# Mutating a helical minibinder against PhoU

An aspartate, set among methionine and leucine side chains, marked the helical binding site on the phosphate transport system regulatory protein PhoU from Actinomycetes. The binder was an 84-residue minibinder with two helices. All structures were computed, and every statement about binding is a prediction from a modeled interface, not a measurement.

Target sequence: MRDAYHEELDSIGEGLVEMARLVGSAVGRATTAMLDADLKLAESVIAADQKVDDLQHDLEARAIALLARQQPVATDLRIVVTSLRMSADLERSGDLAQHVAKLARLRFPESAVPRDLHATILEMGQLAQRLMAKAAEVIITEGRRPGCSSWSRTTTRWTCCTGLLFQHLI

Starting binder: DDDDDDEEEEERRERVETATAIVAVLQREYLKMMESLVEGLESSSSGDDDDKREEFLKDLDKFLSLMGRAEREIDELKEALKND

Modelled complex:
Amino acid sequence: MRDAYHEELDSIGEGLVEMARLVGSAVGRATTAMLDADLKLAESVIAADQKVDDLQHDLEARAIALLARQQPVATDLRIVVTSLRMSADLERSGDLAQHVAKLARLRFPESAVPRDLHATILEMGQLAQRLMAKAAEVIITEGRRPGCSSWSRTTTRWTCCTGLLFQHLI
Amino acid sequence: DDDDDDEEEEERRERVETATAIVAVLQREYLKMMESLVEGLESSSSGDDDDKREEFLKDLDKFLSLMGRAEREIDELKEALKND
């Protein structure tokens, strides 16, 4: 690596991906605890929330330090700003996973979810967790990949299609 | 030689920017669905369940359809990158 700037920028992305993995695990475990009325699993999710909070604070401190010491160009500035937004959204997702685990604990020994919704909510949780993992893998794999020749053309198509797809959720 | 290295580094940063934006969009939609789930579960113990349950189920159907399509798009992207 030629300089400390690029190392810090990469480390912010890597921290964001690690945070996403922790939150994805918490969401998956909270969903399972809710569906299965698993008190022990619910308590483990509740106990793990502090690590997500710690990672968010560390990521934000490093992003702020990078902004203060360096003058990111427009692309790199957008990466840092997006990473900060994503870390805030991930922290909220972790808080929601904790909330779901608390509902599972409150309703123990019964499931918090009506029986006729179990399969659908399981599918929702599994699909969402799978999507987050695949997207995080793309960041790590393609962000470190040397000499990729087709990413920018494929990326433009993908970003456009993803934006259009997600407009329907509003 | 140095110009080539600069172009590859800029492409790498553009890849990181785009991938970060994709994950941010997916995560925001997931957050919205989780908020809807929690609201649906808490309100199912209230007296206005029918209207909120129907809206939740409608939102859930839309979410599953669009996320399934998003998964296919991500899988196609990963496959295209392998062939490159």
């Amino acid at each position: 690596m030629r300089d400390a700037y690029h190392e810090e920028l990469d480390s912010i992305g890597e921290g964001l991906v690690e945070m996403a993995r922790l939150v994805g695990s918490a969401v998956g475990r909270a969903t399972t605890a809710m569906l299965d009325a698993d008190l022990k699993l619910a308590e483990s999710v509740i106990a793990a929330d502090q690590k997500v909070d710690d990672l968010q604070h560390d990521l934000e401190a490093r992003a702020i330090a990078l902004l203060a010491r360096q003058q990111p160009v427009a692309t790199d500035l957008r990466i840092v700003v997006t990473s900060l937004r994503m870390s805030a959204d991930l922290e909220r997702s972790g808080d929601l996973a904790q909330h779901v685990a608390k509902l599972a604990r409150l309703r123990f020994p019964e499931s918090a979810v009506p029986r006729d919704l179990h399969a659908t909510i399981l599918e929702m949780g599994q699909l969402a967790q799978r999507l987050m993992a695949k997207a995080a893998e793309v960041i790590i794999t393609e962000g470190r990949r040397p000499g990729c020749s087709s990413w920018s053309r494929t990326t433009t198509r993908w970003t456009c299609c993803t934006g259009l797809l997600f407009q329907h959720l509003i | 030689d140095d110009d080539d290295d600069d172009e590859e580094e800029e492409e790498r940063r553009e890849r990181v920017e785009t991938a970060t934006a994709i994950v941010a969009v997916l995560q925001r939609e997931y957050l919205k669905m989780m908020e809807s789930l929690v609201e649906g579960l808490e309100s199912s113990s209230s007296g206005d369940d029918d209207d909120k349950r129907e809206e939740f189920l409608k939102d859930l159907d839309k979410f599953l359809s669009l996320m399934g399509r998003a998964e296919r798009e991500i899988d196609e992207l990963k496959e295209a990158l392998k062939n490159d």

Each step mutated the parent sequence, meaning the best design so far, and was compared with it. Mutations always refer to the binder.

## The central site and the helix 2 face

Step 1 made L31N/L37V/M67V. Binder L31 had rested against target D89, R92, S93 and L96, L37 against target I121 and M124, and M67 against target L127, L131 and L169. The set was notable for greatly impairing predicted binding. No reliable pose emerged. Losing nonpolar bulk at several sites may have been responsible, but no single mutation could be blamed.

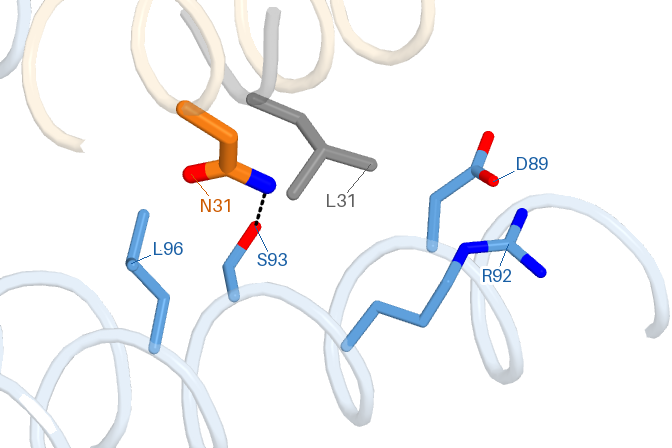
L31N beside target D89, R92, S93 and L96, with the old side chain gray, the new one orange and target residues blue, as in all close-ups. In every panel, a dashed line is a polar contact in that particular model; the text follows the consensus of the predictions, so the two can differ.

Step 2 introduced A21S/E71Y. Binder A21 had grazed target T82, while E71 lay against target L127 and L131 and formed salt bridges with R130 and K134. In the model, the pair appeared to compromise binding. The complex was uncertain, possibly because tyrosine could not replace the charge pairing.

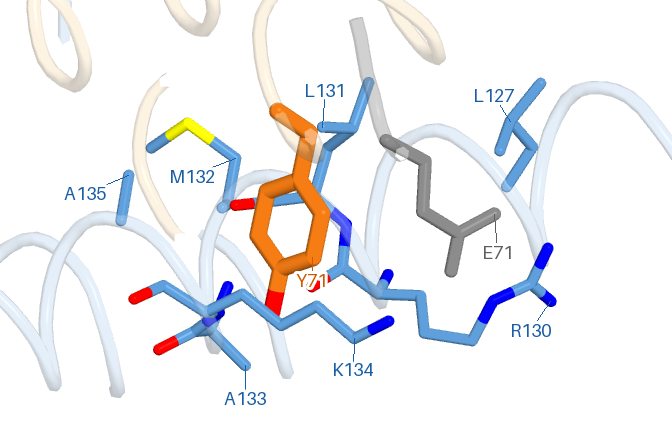
E71Y, laid onto the earlier design's pose, near target L127, R130, L131 and K134.

Step 3 tested L31M/R69F/I74A. Binder L31 had occupied the site around target S93, R69 had no stable partner, and I74 had brushed target L131 and K134. The prediction was a much worse binder. Without a dependable pose, the cause remained unresolved.

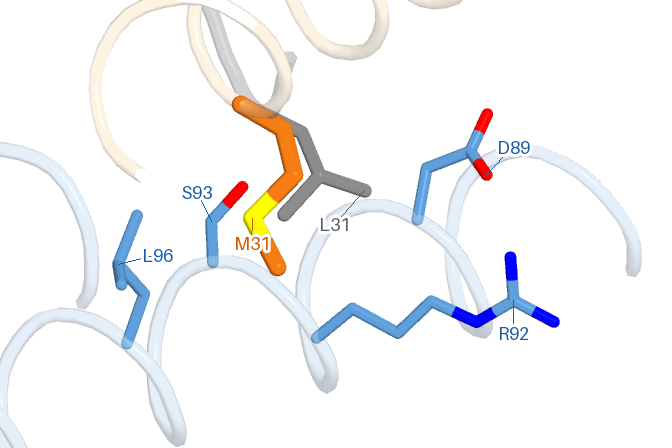
L31M with target D89, R92, S93 and L96.

Step 4 made L66V, shortening a side chain that had touched target H168 and L169. The mutation did not appreciably move predicted binding. Valine retained only the H168 contact, suggesting that reaching L169 from here mattered little.

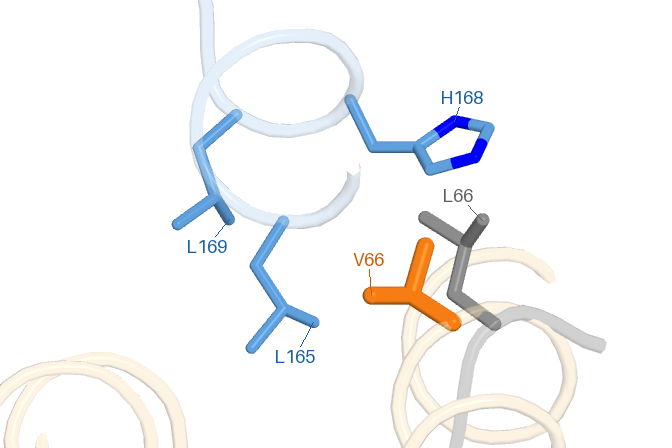
L66V with target L165, H168 and L169.

Step 5 combined Q27A/L66I/I74R. Binder Q27 had hydrogen-bonded to the backbone of target M86 and touched D89, L90 and M132. Binder L66 had met target H168 and L169, and I74 had skimmed target L131 and K134. Computationally, the set appeared to weaken binding. No pose was trustworthy; alanine may have left a cavity, or arginine may have been repelled by target K134.

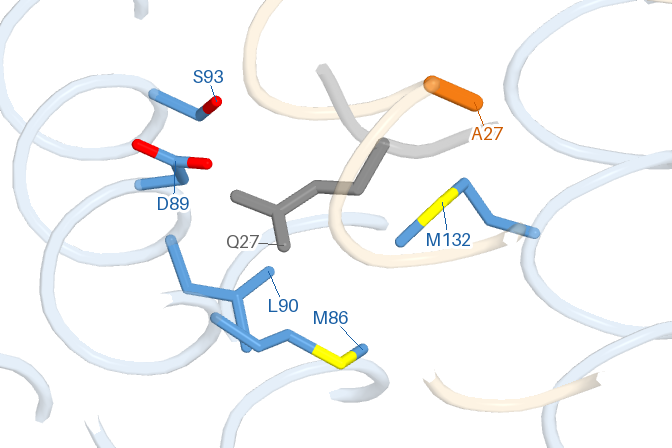
Q27A, laid onto the earlier design's pose, near target M86, D89, L90 and M132.

Step 6 made E73L, at a position with no persistent target contact. The result was a far worse predicted binder. The model could not place it reliably, and the original contacts did not explain the loss.

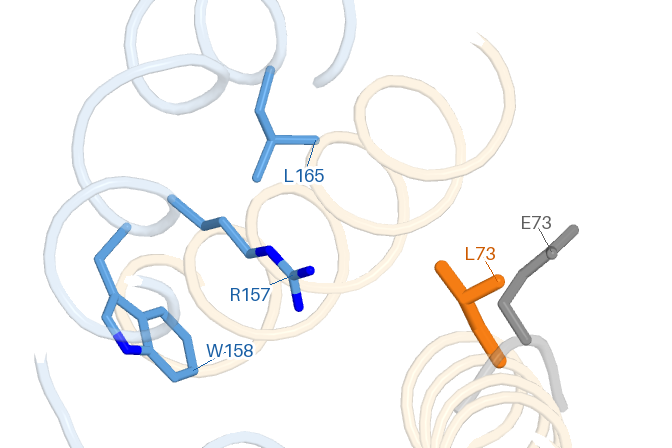
E73L near target R157, W158 and L165.

## Along helix 1

Step 7 introduced E29F/L37F/E42S. Binder E29 had touched target L169, L37 had met target I121 and M124, and E42 had hydrogen-bonded to target H99 beside L103. The set left predicted binding essentially unchanged, and the starting sequence remained the parent. The pose shifted: F29 kept target L169, F37 reached target P114 and L117, and S42 hydrogen-bonded to target R107. These contacts may have offset losses, including binder R13's salt bridge with target D76.

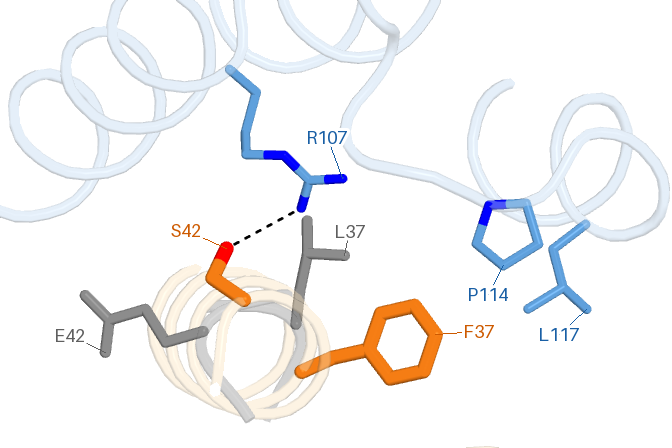
L37F and E42S with target R107, P114 and L117, the old binder laid onto the new pose.

Step 8 tested R13K/A24S/L31N. Binder R13 had bonded to target H6 and D76, A24 had grazed target T82 and M86, and L31 had lain against target D89, R92, S93 and L96. In the model, the set appeared to boost binding, and it became the parent sequence. K13 kept the D76 salt bridge and touched target T75 and I79. S24 hydrogen-bonded to target D89, and N31 to target S93 and the D89 backbone. This polar network plausibly suited the site, although L31N had fared badly with different partners in step 1.

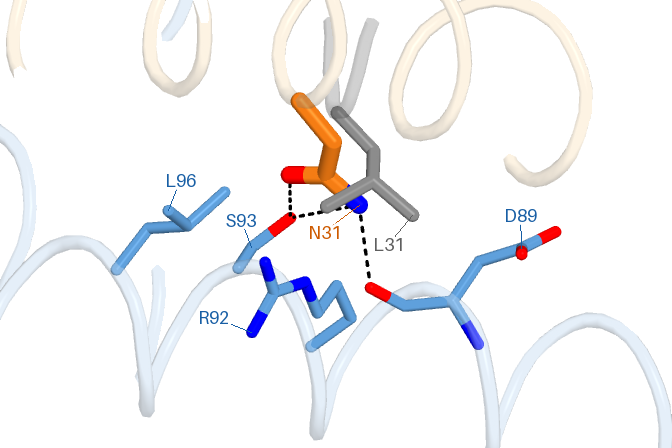
L31N with target D89, R92, S93 and L96.

Step 9 made V38I, where valine had touched only target H99. The prediction was a better binder, and the mutation was carried forward. Isoleucine also reached target L96, V100 and L103, so its extra carbon probably filled a largely nonpolar recess.

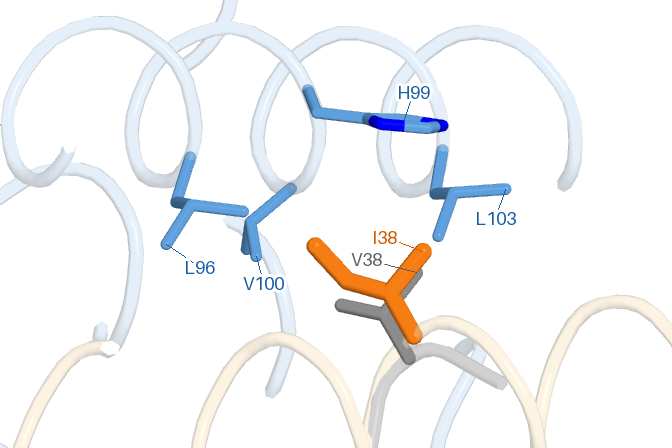
V38I with target L96, H99, V100 and L103.

Step 10 combined Q27L/R53Y/G68A. Binder Q27 had touched target D89, L90 and M132 and hydrogen-bonded to S93. R53 had formed a salt bridge with target D116, and G68 had brushed target L127. The set was notable for improving predicted binding and became the parent sequence. L27 kept the packing without the hydrogen bond, Y53 settled against target P114 and L117, and A68 had no lasting contact. Added nonpolar packing or a steadier helix may have helped, but no mutation was isolated.

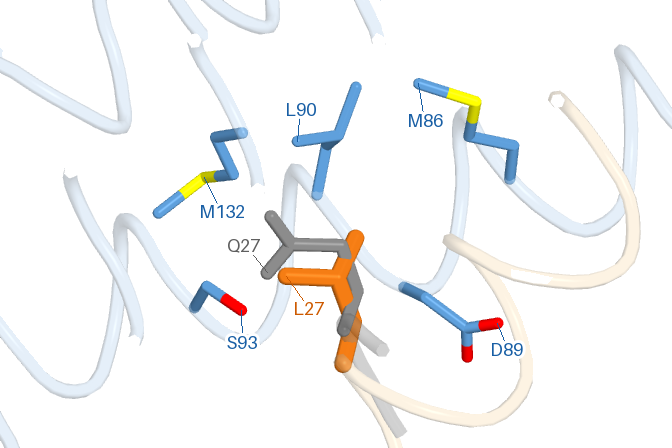
Q27L with target M86, D89, L90, S93 and M132.

Step 11 made V16Q/N31K/L77A. Binder V16 had rested against target E142, N31 had bonded to target D89 and S93, and L77 had leaned on target W158. The calculation indicated severely compromised binding. K31 lost the hydrogen bonds and placed a positive charge beside target R92, while Q16 and A77 made only glancing contacts. Any of these could have contributed.

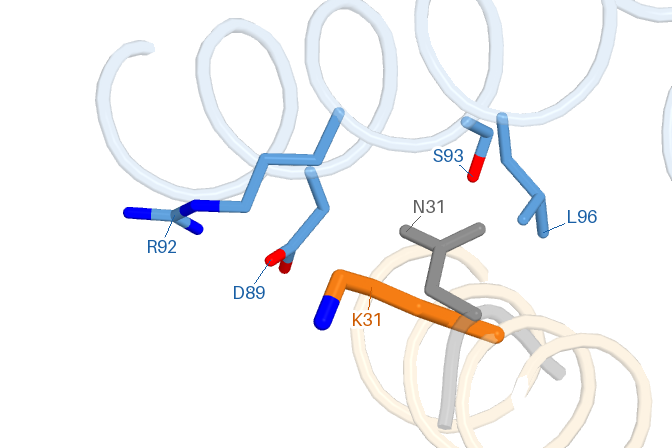
N31K with target D89, R92, S93 and L96.

## The C-terminal half of helix 2

Step 12 tested L81M, where leucine had touched target T141 and E142. The prediction was no real change in binding, and the parent sequence was retained. Methionine additionally reached target V138, but the site seemed to accept either nonpolar side chain.

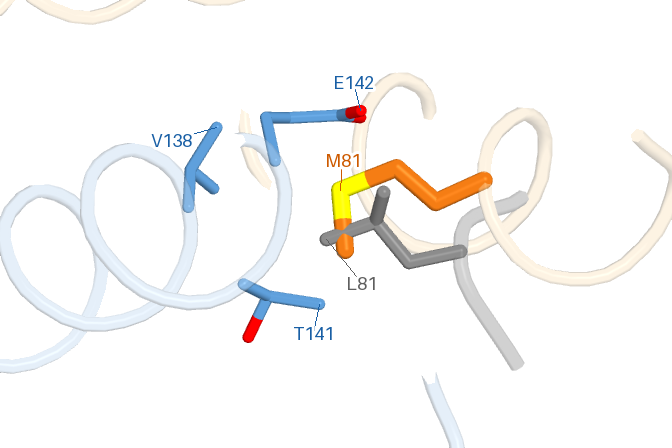
L81M with target V138, T141 and E142.

Step 13 introduced E73I/I74L. Binder E73 had skimmed target C161 and L165, and I74 had rested against target K134. The pair improved predicted binding and became the parent sequence. L74 contacted target L131, K134 and A135, while I73 only brushed target L165. Leucine's shape may have fitted this patch better, though neither mutation was tested alone. Unlike E73L in step 6, removing the glutamate was tolerated here.

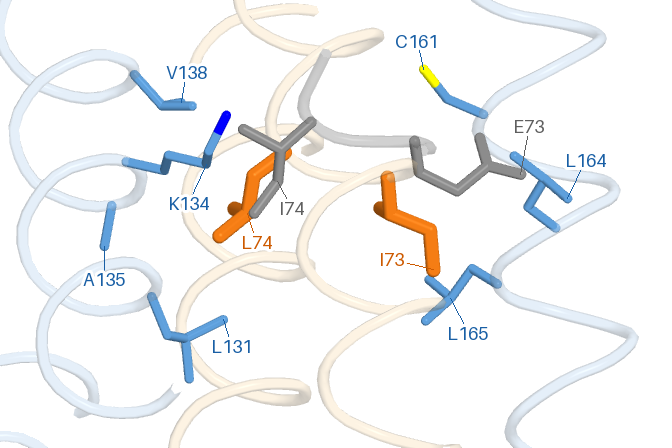
I74L and E73I near target L131, K134, A135, V138 and L165.

Step 14 made D75Q/K82A. Binder D75 had formed a salt bridge with target K134, and K82 had grazed target T141. In the model, the pair appeared to reduce binding. Q75 offered K134 only a hydrogen bond and A82 lost contact, so the missing charge pair was a likely cause.

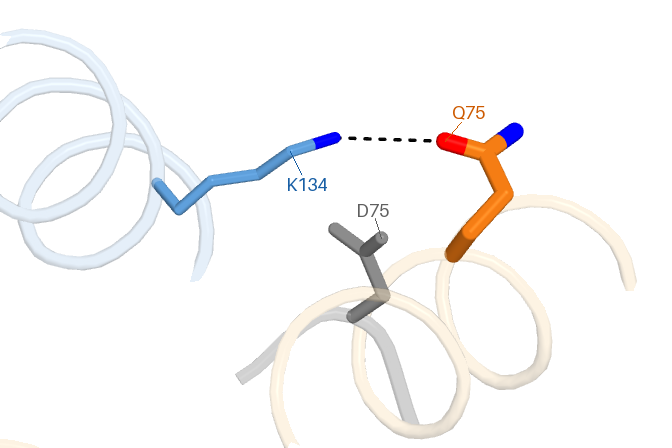
D75Q with target K134.

## Helix 1 and the tryptophan edge

Step 15 tested V16T/T20I. Binder V16 had touched target I79 and E142, while T20 had met target T82 and M86 and hydrogen-bonded to E142. The prediction was about equal binding, and the pair was not kept. T16 gained a hydrogen bond to target E142, and I20 lost its bonds but reached target L16. The polar and nonpolar roles seemed to have traded places.

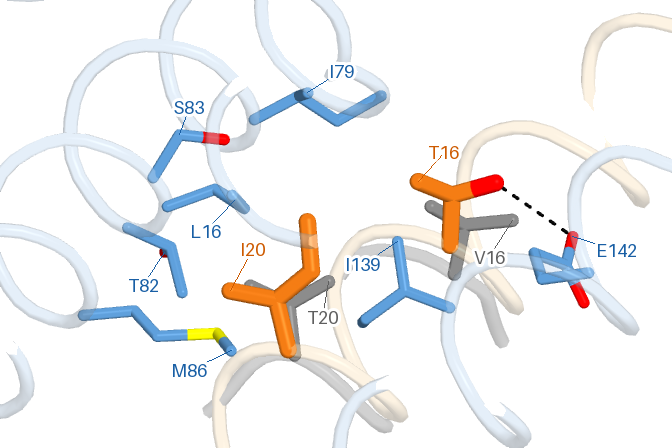
T20I and V16T near target L16, I79, T82, M86 and E142.

Step 16 combined R15D/E29K/D75A. Binder R15 had lain across target W151, T154 and W158, E29 had brushed target L169, and D75 had paired with target K134. The set impaired predicted binding. The pose shifted, D15 and A75 had no stable contacts, and K29 only grazed target I170. Losing arginine's long contact with the tryptophans may have mattered, as may the salt bridge also removed in step 14.

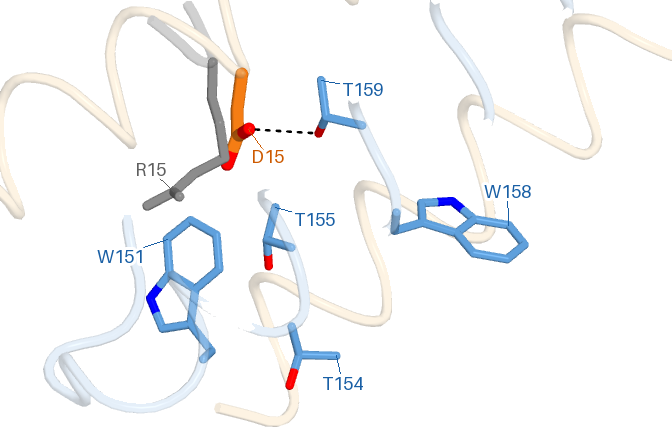
R15D near target W151, T154 and W158.

Step 17 made Y30F/R72K. Binder Y30 had touched target A128 and M132, whereas R72 had no regular partner. The calculation suggested weakened binding. F30 met target V27 and A128 but lost M132, and K72 remained unengaged. The hydroxyl may have helped position the ring, although no hydrogen bond was seen to support this.

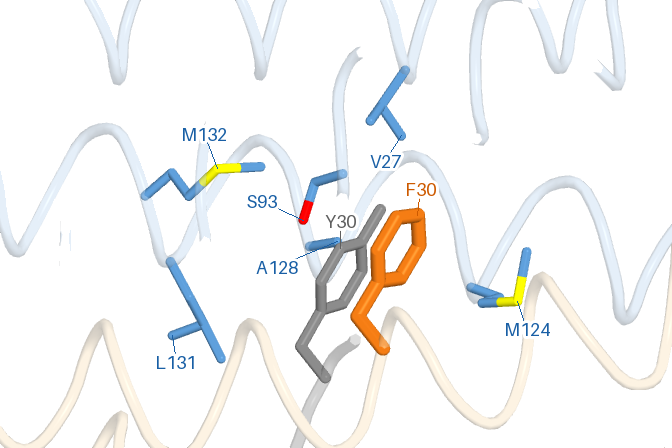
Y30F near target V27, M124, A128 and M132.

## What the target favored

The best design came from step 13 and carried R13K/A24S/Q27L/L31N/V38I/R53Y/G68A/E73I/I74L. It was predicted to bind far better than the starting design, with a confidently modeled interface.

Final binder: DDDDDDEEEEERKERVETATAIVSVLLREYNKMMESLIEGLESSSSGDDDDKYEEFLKDLDKFLSLMARAERILDELKEALKND

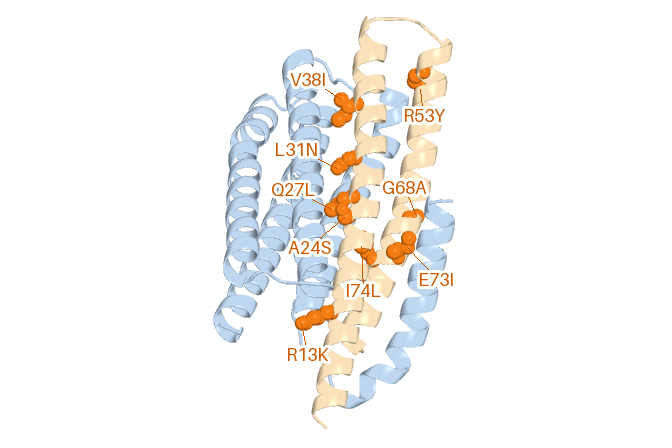
The final complex, with the target pale blue, the binder pale orange and side chains differing from the start shown as orange spheres.

The predictions favored a polar center within a nonpolar interface. Small hydrogen-bonding side chains at binder positions 24 and 31 suited target D89 and S93, with leucine at 27 against target L90 and M132 and tyrosine at 30 nearby. Isoleucine at 38, against target L96 and V100, gave the only gain traced to a single mutation. On helix 2, the favored design placed Y53 against target L117, and L60, F63, M67 and L74 along the stretch from target I121 to A135.

Around these contacts, the predictions favored acidic binder residues at 71 and 75 facing target R130 and K134, a basic residue at 13 facing target D76, and arginine at 15 against the target's tryptophans. Binder positions 66 and 81 tolerated conservative changes. Lysine at 31, alanine at 27, 74 or 77, and loss of charge at 71 or 75 appeared best avoided, although each was tested only alongside other mutations.